Mutating a minibinder against a Lachnospiraceae DUF2442 protein

The starting design was a 90-residue minibinder that sat edge to edge with a strand of its target, a DUF2442 domain-containing protein from Lachnospiraceae. All structures and binding outcomes described here were computed, and none was measured.

Target sequence: MFHTIKSIKPLNDYILLATFTDNTVKIYDVKPLFTTIDAFKSLQHTPGLFEQVKVDVGGYGISWNDYLDLSCDDIREKVIIQDKEKIFKYA

Starting binder sequence: GMKKFLENVAKTLPKKPRKEYEELLKKMPNLEEVIFFLFLTEKGEATIILVDKEGRADNVEVLEFEMTPEEYEKFLKDFLKVAEEYEKSQ

The two are predicted to dock like this:
């Protein structure tokens, strides 16, 4: 079954909460993109831009503007933000 | 069940975030159909995310707070016990 993005919520520290049509919840950290993709640095440098994120028509991705977006696959399949954080999930 | 787990988590929180957390629980339409997330950083920052998975997946409540090192140790220890009890009851 194919599942697309139902909603996207910007949280503190450049973290996104994505909910999919199958009610799967994914948490995605955008910060690593700041060092690997220069265009994403504008999220840090433009006040309020990060919070403007919206789900694209059809749910195949999310966009901040015409120039910055992430695909459903990027969010759904990516990527353990390792590091010193502890993450707990219960359902 | 999940409702009991969520109520037991409240007991693990410092006083101020506990009050805020309990208010968030009241906003959730069905506590048995919740996905609970907890993020903790090394600096004692905590984020609790409650997601309603009953056809209202975009109904999300978020609580963010900070803890002293002493509060963090106590919280984590108590929380892990509550989480273990929940897992055993599943």
């Amino acid at each position: 079954m194919f599942h697309t993005i139902k909603s996207i919520k910007p949280l503190n520290d450049y973290i996104l909460l994505a909910t999919f049509t199958d009610n799967t919840v994914k948490i995605y950290d955008v910060k690593p993109l700041f060092t690997t993709i220069d265009a994403f640095k504008s999220l840090q440098h433009t006040p309020g831009l990060f919070e403007q994120v919206k789900v694209d028509v059809g749910g195949y991705g999310i966009s901040w503007n015409d120039y910055l977006d992430l695909s459903c696959d990027d969010i759904r399949e990516k990527v353990i933000i390792q590091d010193k954080e502890k993450i707990f999930k219960y359902a | 069940g999940m409702k009991k787990f969520l109520e037991n988590v409240a007991k693990t929180l410092p006083k101020k975030p506990r009050k805020e957390y309990e208010e968030l629980l009241k906003k959730m339409p069905n506590l048995e159909e919740v996905i609970f997330f907890l993020f903790l950083t090394e600096k004692g920052e905590a984020t609790i995310i409650l997601v309603d998975k009953e056809g209202r997946a975009d109904n999300v409540e978020v609580l963010e707070f900070e803890m002293t090192p002493e509060e963090y140790e106590k919280f984590l220890k108590d929380f892990l016990k509550v989480a273990e009890e929940y897992e055993k009851s599943q």

The binder's first strand paired with the target's C-terminal segment through backbone hydrogen bonds from Phe36, Leu38 and Leu40 to target Tyr90, Phe88 and Lys86, respectively. Between these residues, binder Phe37 and Phe39 rested on target Ile27. The binder's first and third helices gathered around target Tyr90, and the third also covered target Phe88, while its second and third strands reached target Leu11, Asn12 and Val25. Each variant was made from, and compared with, the best design so far, called the current lead.

1. For M2W/T41Y, binding was predicted to fall. In the binder, Met2 of the first helix had lain against target Tyr90 and Ala91, while Thr41, at the end of the first strand, had no steady partner. The variant could not be placed on the target with confidence, so its contacts offered no explanation, although either large aromatic ring may have been hard to accommodate. The starting design remained the current lead.

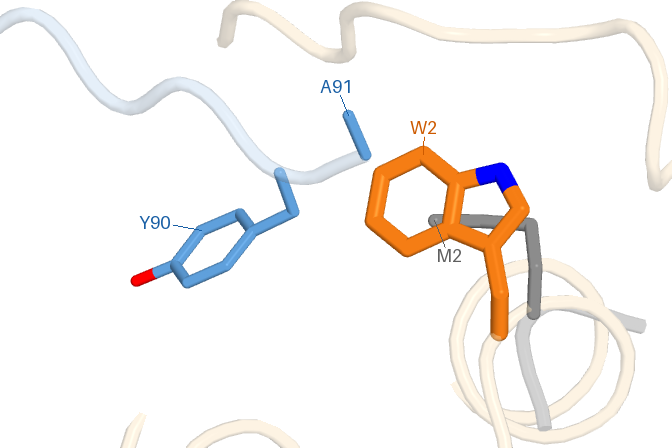
M2W, with the variant laid onto the earlier pose, showing the old side chain in gray, the new one in orange, and target Tyr90 and Ala91 in blue. Only one of the repeated predictions is pictured each time, with dashes for its possible hydrogen bonds; the text counts only contacts that most of the models share.

2. F37Y/L38F/F39M, within the binder's pairing strand, had a roughly neutral influence on predicted binding. Tyr37 kept target Ile27 but exchanged target Lys89 for Ile87, and Met39 met target Ile15 in place of Ile27 and Ile87. The pose shifted: the backbone of binder residue 38 now bonded to target Lys86, Phe36 to target Phe88, and Val34 to target Tyr90. The strand had apparently slipped by two residues into a comparable pairing. The mutations were not kept.

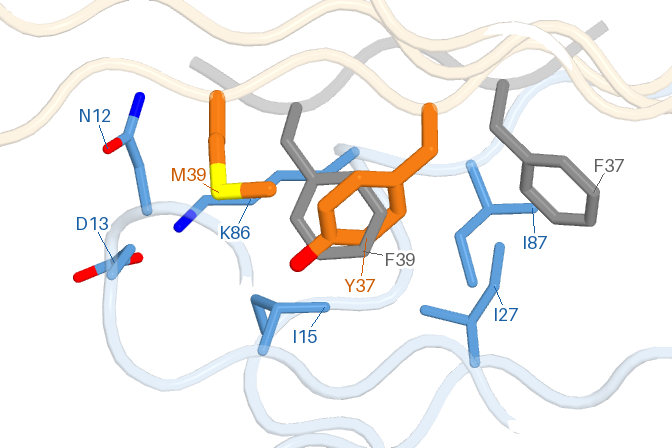
F37Y and F39M, with the old binder laid onto the new pose, near target residues including Ile15, Ile27 and Ile87.

3. F37S/L40M/A83V is worth a look because it left modelled binding about where it was. Binder Phe37 had packed against target Ile27 and Lys89, whereas the small serine only grazed target Phe88 and Lys89. Met40 kept the backbone bond to target Lys86 and added contact with target Phe88, and Val83, in the third helix, stayed on target Tyr90. Gains and losses in packing may have cancelled, and the current lead was unchanged.

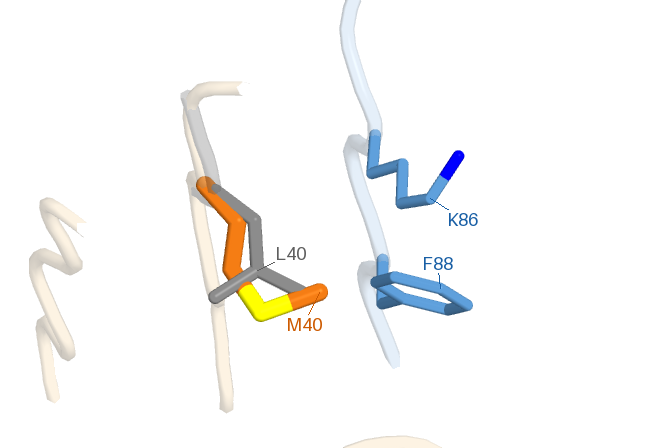
L40M beside target Lys86 and Phe88, with the old binder laid onto the new pose.

4. Evaluation of T41S suggested better predicted binding. Where the threonine had made no steady contact, binder Ser41 settled against Asp13 in a target loop. Elsewhere, binder Leu40 gained contact with target Phe88, Glu45 with target Asn12, and Ile49 with target Ile27. Serine keeps threonine's hydroxyl but lacks its methyl branch, so the smaller residue may have let the end of the strand seat more closely. This variant became the current lead.

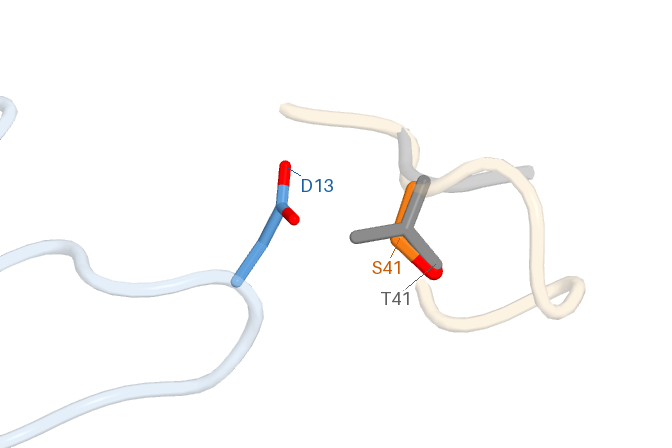
T41S beside target Asp13, with the old binder laid onto the new pose.

5. With M2E/G55M, binding was expected to rise sharply. Gly55, in a binder loop, had formed a backbone hydrogen bond with target Val25; methionine preserved it and laid a nonpolar side chain on the same valine. Binder Glu2 kept target Ala91 but gave up target Tyr90, and binder Val60 lost contact with target Val25. The new hydrophobic packing at position 55 was a plausible source of the gain, though neither mutation was tried alone. Both were carried into the new current lead.

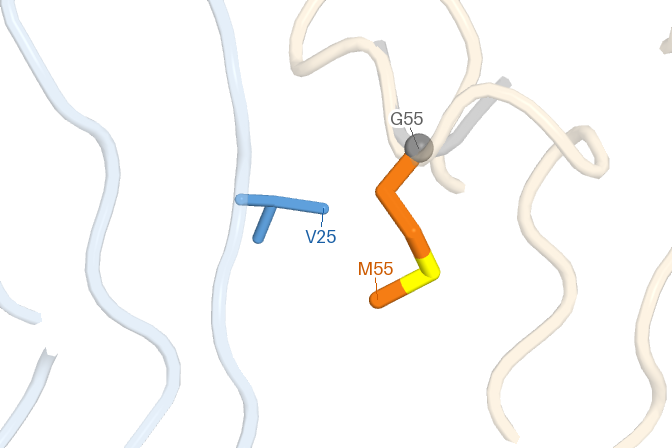
G55M beside target Val25.

6. R56L/D58Y, in the same binder loop, strongly disfavored binding in the prediction. Leu56 packed against target Thr19 and Asn23, where arginine had only brushed the surface, but Tyr58 found no steady partner to replace the hydrogen bond from Asp58 to target Asn23. The pose moved, separating binder Phe39, Ser41 and Glu45 from target Ile15, Asp13 and Asn12, respectively. The lost polar bond may have helped hold the binder in position. The variant was set aside.

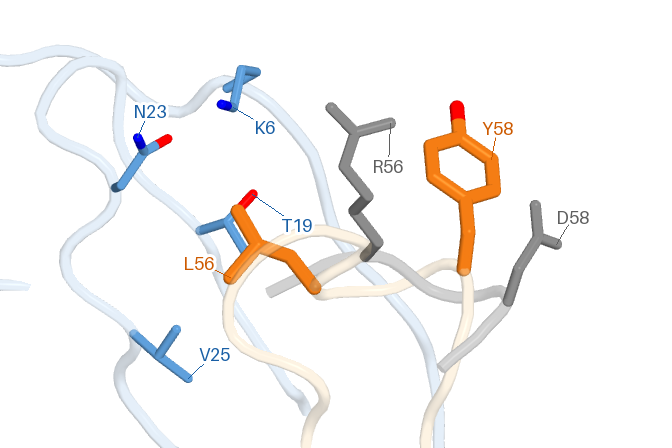
R56L and D58Y near target Lys6, Thr19, Asn23 and Val25, with the old binder laid onto the new pose.

7. L38Q/Y86D merits attention because it impaired predicted binding. In the binder's first strand, Leu38 had both bonded to the backbone of target Phe88 and packed against that residue; in a shifted pose, Gln38 merely skimmed target Gln82 and Ile87. In the third helix, Asp86 formed a salt bridge with target Lys84, replacing the tyrosine's hold on target Tyr90 and Ala91. Binder Phe5 also left target Tyr90. The ion pair apparently did not repay the looser grip on the target's C-terminus, but neither mutation could be singled out. The current lead stood.

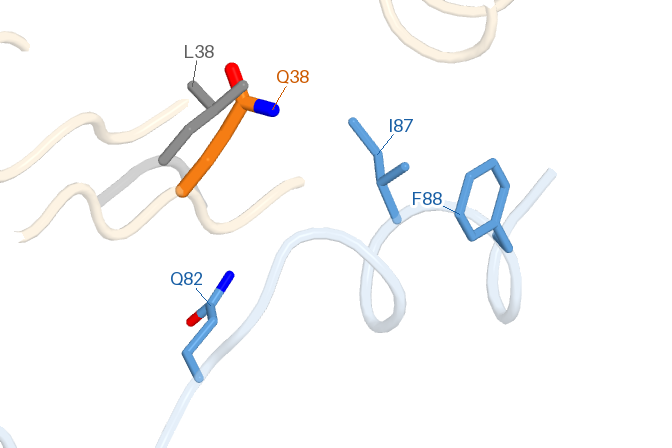
L38Q with target Gln82, Ile87 and Phe88.

8. Assessment of T47Q pointed to far poorer predicted binding. Thr47, in the binder's second strand, had scarcely reached target Leu11 and Asn12. The longer glutamine packed on both and hydrogen-bonded to the asparagine. However, binder Leu40 lost its packing on target Lys86, Ser41 on target Asp13, and Glu45 on target Asn12. The glutamine may have made its contacts at its neighbors' expense, a reminder that added hydrogen bonds need not improve an interface. Thr47 was retained.

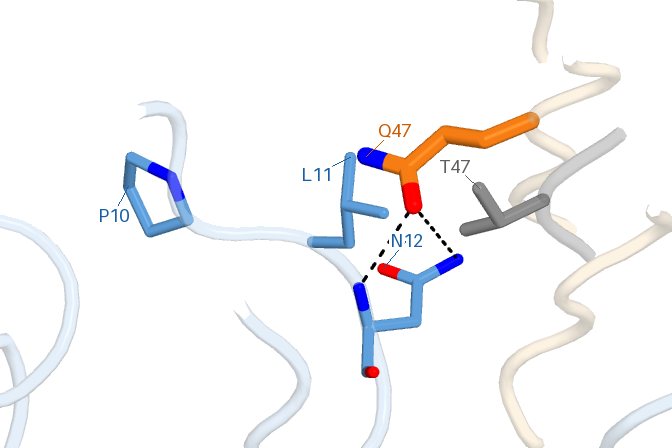
T47Q with target Pro10, Leu11 and Asn12.

9. For E2Y/F39N/I49Y, the model expected binding to fall steeply. Binder Phe39 had occupied a hydrophobic patch formed by target Ile15, Ile27 and Ile87, with Ile49 also on target Ile27 and Glu2 on target Ala91. No reliable pose emerged for the variant. A polar asparagine would probably suit those isoleucines poorly, and a tyrosine at 49 might crowd them, but the separate effects were unknown. All three mutations were discarded.

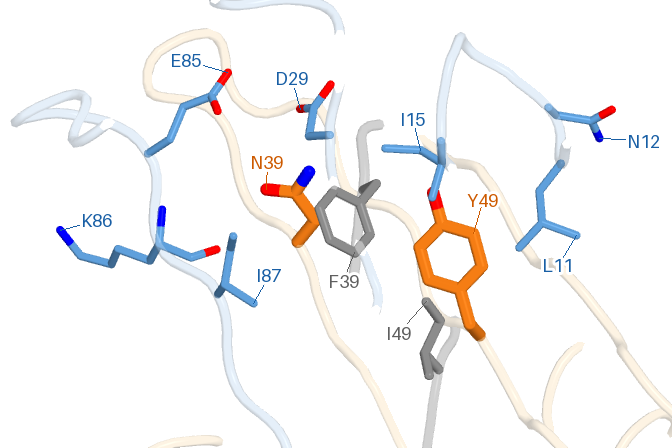
F39N and I49Y with target residues including Leu11, Ile15 and Ile87.

10. L40E, in the binder's pairing strand, disfavored modelled binding. Glutamate kept the backbone hydrogen bond to target Lys86 but lost leucine's packing against it, and no salt bridge appeared despite the opposite charges. Binder Ser41 also lost contact with target Asp13, while the packing of Glu45 and a hydrogen bond from Glu64 to target Asn12 disappeared. The position seemed better served by a nonpolar side chain, which can lie along a lysine's hydrocarbon stem. Leu40 stayed.

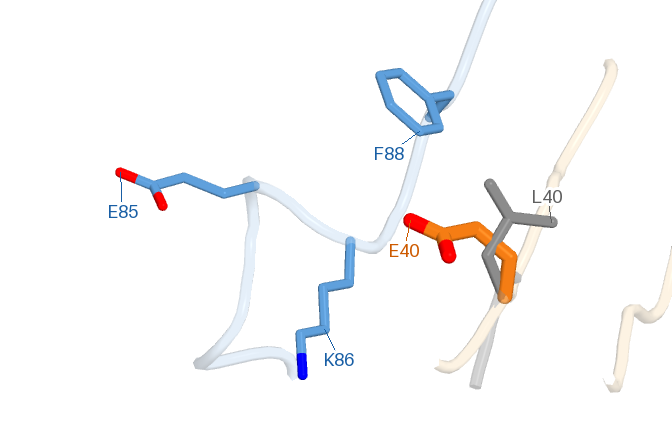
L40E with target Glu85, Lys86 and Phe88.

11. E20K is of interest because it did not appreciably move predicted binding. Position 20 lay in the binder's second helix, and neither glutamate nor lysine made steady contact with the target. Reversing a charge away from the interface evidently mattered little, and the current lead was kept as it was.

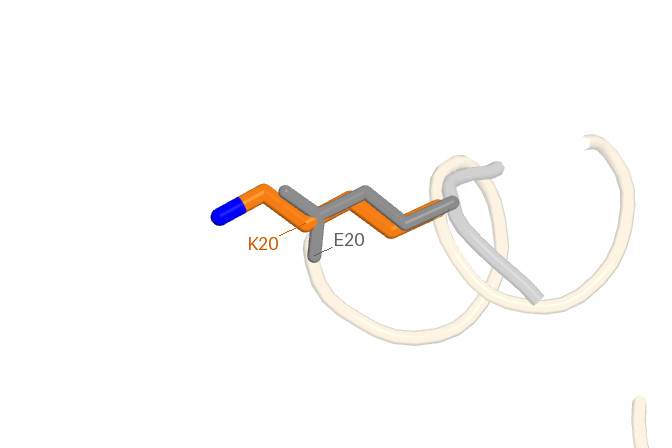
E20K, with no target residue close enough to be drawn.

12. The calculation for V62A suggested poorer binding. Val62, in the binder's third strand, had rested on target Leu11, which the shorter alanine hardly reached. Binder Leu40 also lost its packing on target Lys86. A new salt bridge from binder Glu42 to that lysine and a backbone hydrogen bond from Asp58 to target Asn23 did not make up the difference, implying that nonpolar cover over the target leucine was valuable. Val62 was retained.

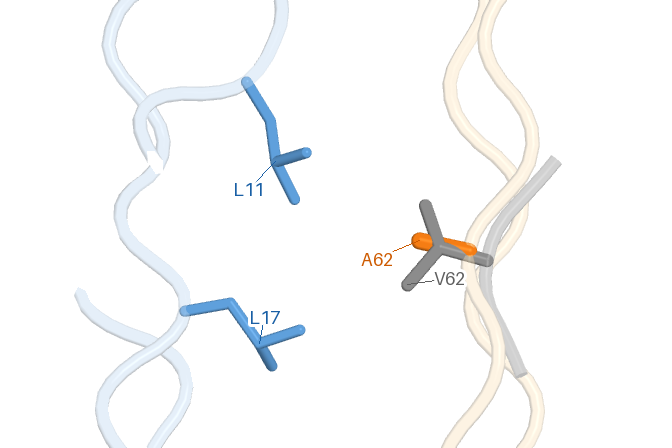
V62A with target Leu11 and Leu17.

13. For Y86H/E87G, binding was predicted to hold about level. Both original residues, in the binder's third helix, had touched target Tyr90, and Tyr86 had hydrogen-bonded to the backbone of target Ala91. His86 kept only a glancing contact with the target tyrosine, and Gly87 had no steady one. These losses did not explain the neutral result, which suggested that this end of the helix contributed little. The mutations were not adopted.

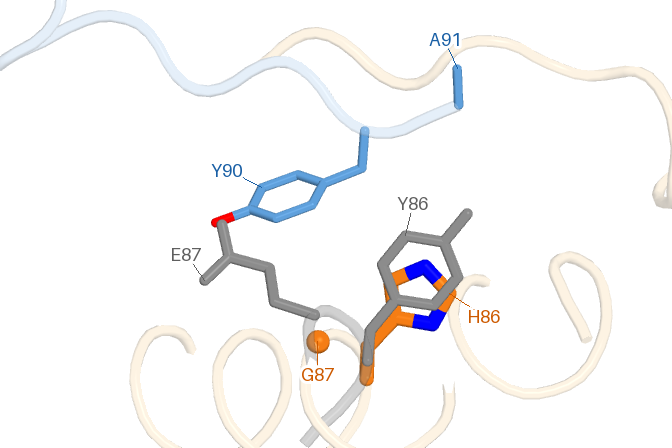
Y86H and E87G with target Tyr90 and Ala91.

14. I35F/S41R/E45L, in the binder's first two strands, weighed heavily against predicted binding. Phe35 touched target Lys89 and Ala91 as isoleucine had, Arg41 added a salt bridge to target Asp13, and Leu45 nearly lost the contact that glutamate had made with target Asn12. Such modest changes did not account well for so large a drop. Bulk at position 41 may have been unwelcome, in keeping with the earlier serine and tyrosine variants, but the arginine was not tested alone. The current lead was unchanged.

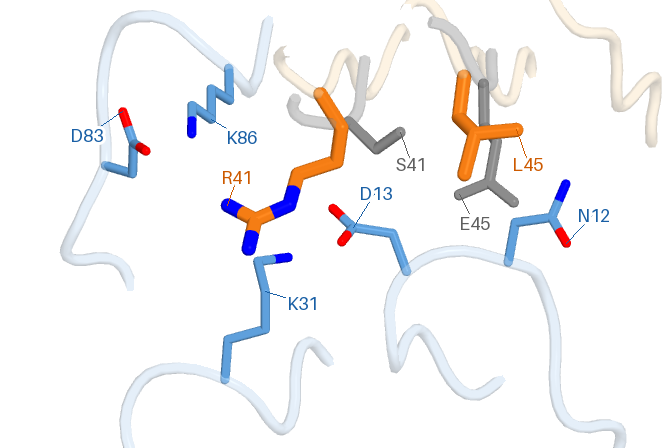
S41R and E45L with target residues including Asn12, Asp13 and Lys86.

15. A57N deserves a look because it greatly impaired computed binding. Ala57, in the binder loop, had packed on target Thr19 and Asn23 and formed a backbone bond with the latter. Asparagine kept these contacts, added a hydrogen bond to target Thr19 and reached target Val25, but binder Asp58 lost its hydrogen bond to target Asn23. The same bond had vanished in variant 6, so the larger side chain may have disturbed a useful loop arrangement. Ala57 stayed.

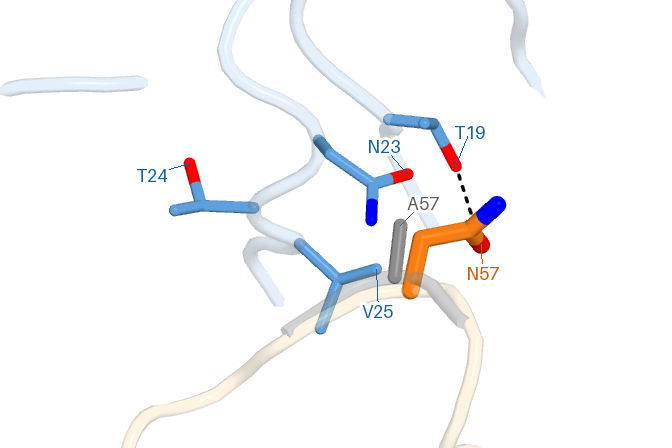
A57N with target Thr19, Asn23, Thr24 and Val25.

16. Evaluation of E2M/E20K/V34T indicated better predicted binding. The restored binder Met2 covered target Tyr90 as well as Ala91, and binder Glu87 gained a hydrogen bond to that tyrosine, although Ala57 left target Thr19. Binder Lys20 still had no steady partner, and Thr34, in the first strand, touched target Tyr90 and Ala91 as lightly as valine had. The contacts made methionine the likeliest contributor without isolating it, and hinted that G55M had driven the gain in variant 5. All three mutations entered the current lead.

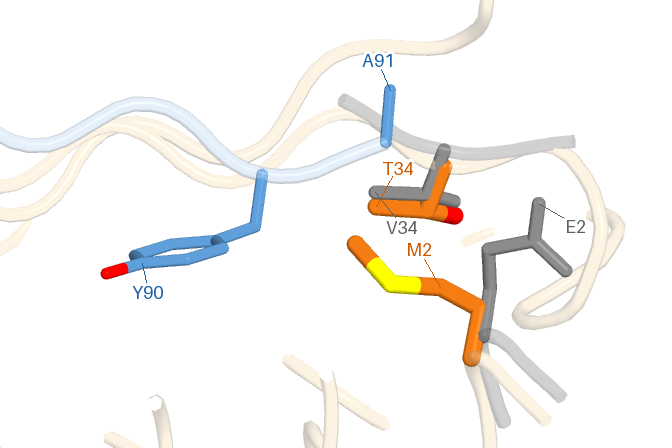
E2M and V34T with target Tyr90 and Ala91.

17. For L38Q/L80K, the model expected binding to rise. This time binder Gln38 preserved both the backbone bond and the packing with target Phe88. In the third helix, Lys80 exchanged leucine's contact with that ring for a salt bridge to target Glu85. Binder Leu40 gained contact with target Phe88, while Phe79 lost target Tyr90. The charge pair may have supplied the benefit, and the contrast with variant 7 suggested that the effect of Gln38 depended on the mutations around it. Both were kept.

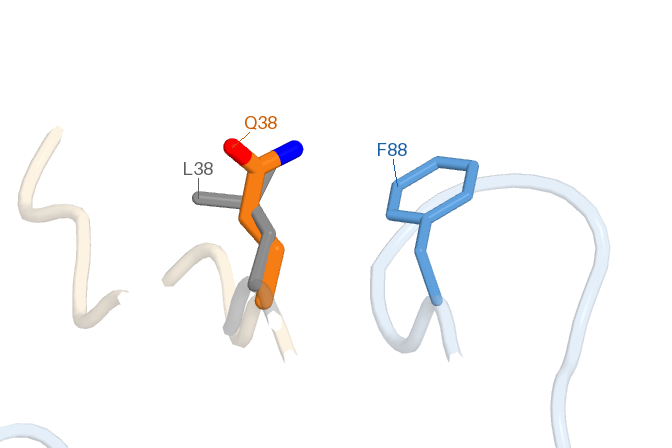
L38Q beside target Phe88.

Variant 17 was the best design overall, with a confidently modelled interface and far better predicted binding than the start. It carried E20K/V34T/L38Q/T41S/G55M/L80K, position 2 having returned to methionine.

Final binder sequence: GMKKFLENVAKTLPKKPRKKYEELLKKMPNLEETIFFQFLSEKGEATIILVDKEMRADNVEVLEFEMTPEEYEKFLKDFKKVAEEYEKSQ

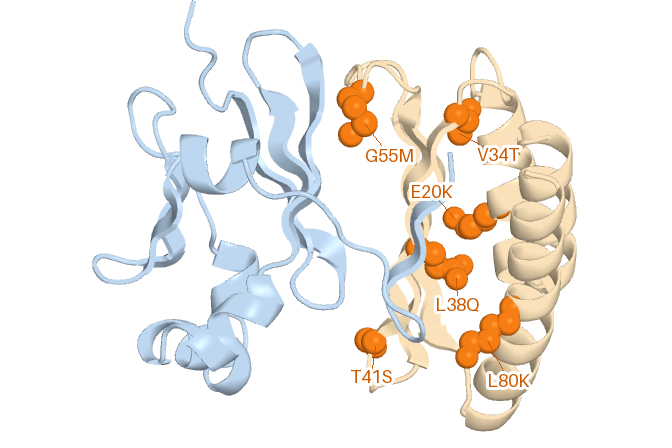
The whole final complex, with the target in pale blue, the binder in pale orange, and side chains that differ from the start as orange spheres.

Against this target, the predictions favored a binder strand whose backbone at positions 36, 38 and 40 paired with target Tyr90, Phe88 and Lys86, supported by nonpolar side chains. These included binder Phe39 and Ile49 around target Ile27, leucine or methionine at 40 along target Lys86, Val62 on target Leu11 and, as far as combined mutations could show, Met55 on target Val25 and Met2 on target Tyr90. Compact residues were preferred at binder positions 41 (serine), 47 (threonine) and 57 (alanine). Polar links from binder Asp58 to target Asn23, Glu64 to target Asn12 and Lys80 to target Glu85 accompanied the best result, while binder positions 20, 37 and 87 appeared tolerant of change.

The predictions argued against lengthening the binder's side chains at 47 or 57, placing glutamate at 40 or trimming Val62, and, less certainly, against bulk at 41, a polar residue at 39 or the loss of Asp58. An added hydrogen bond or salt bridge was no guarantee of improvement, especially when the contacts around it were disturbed.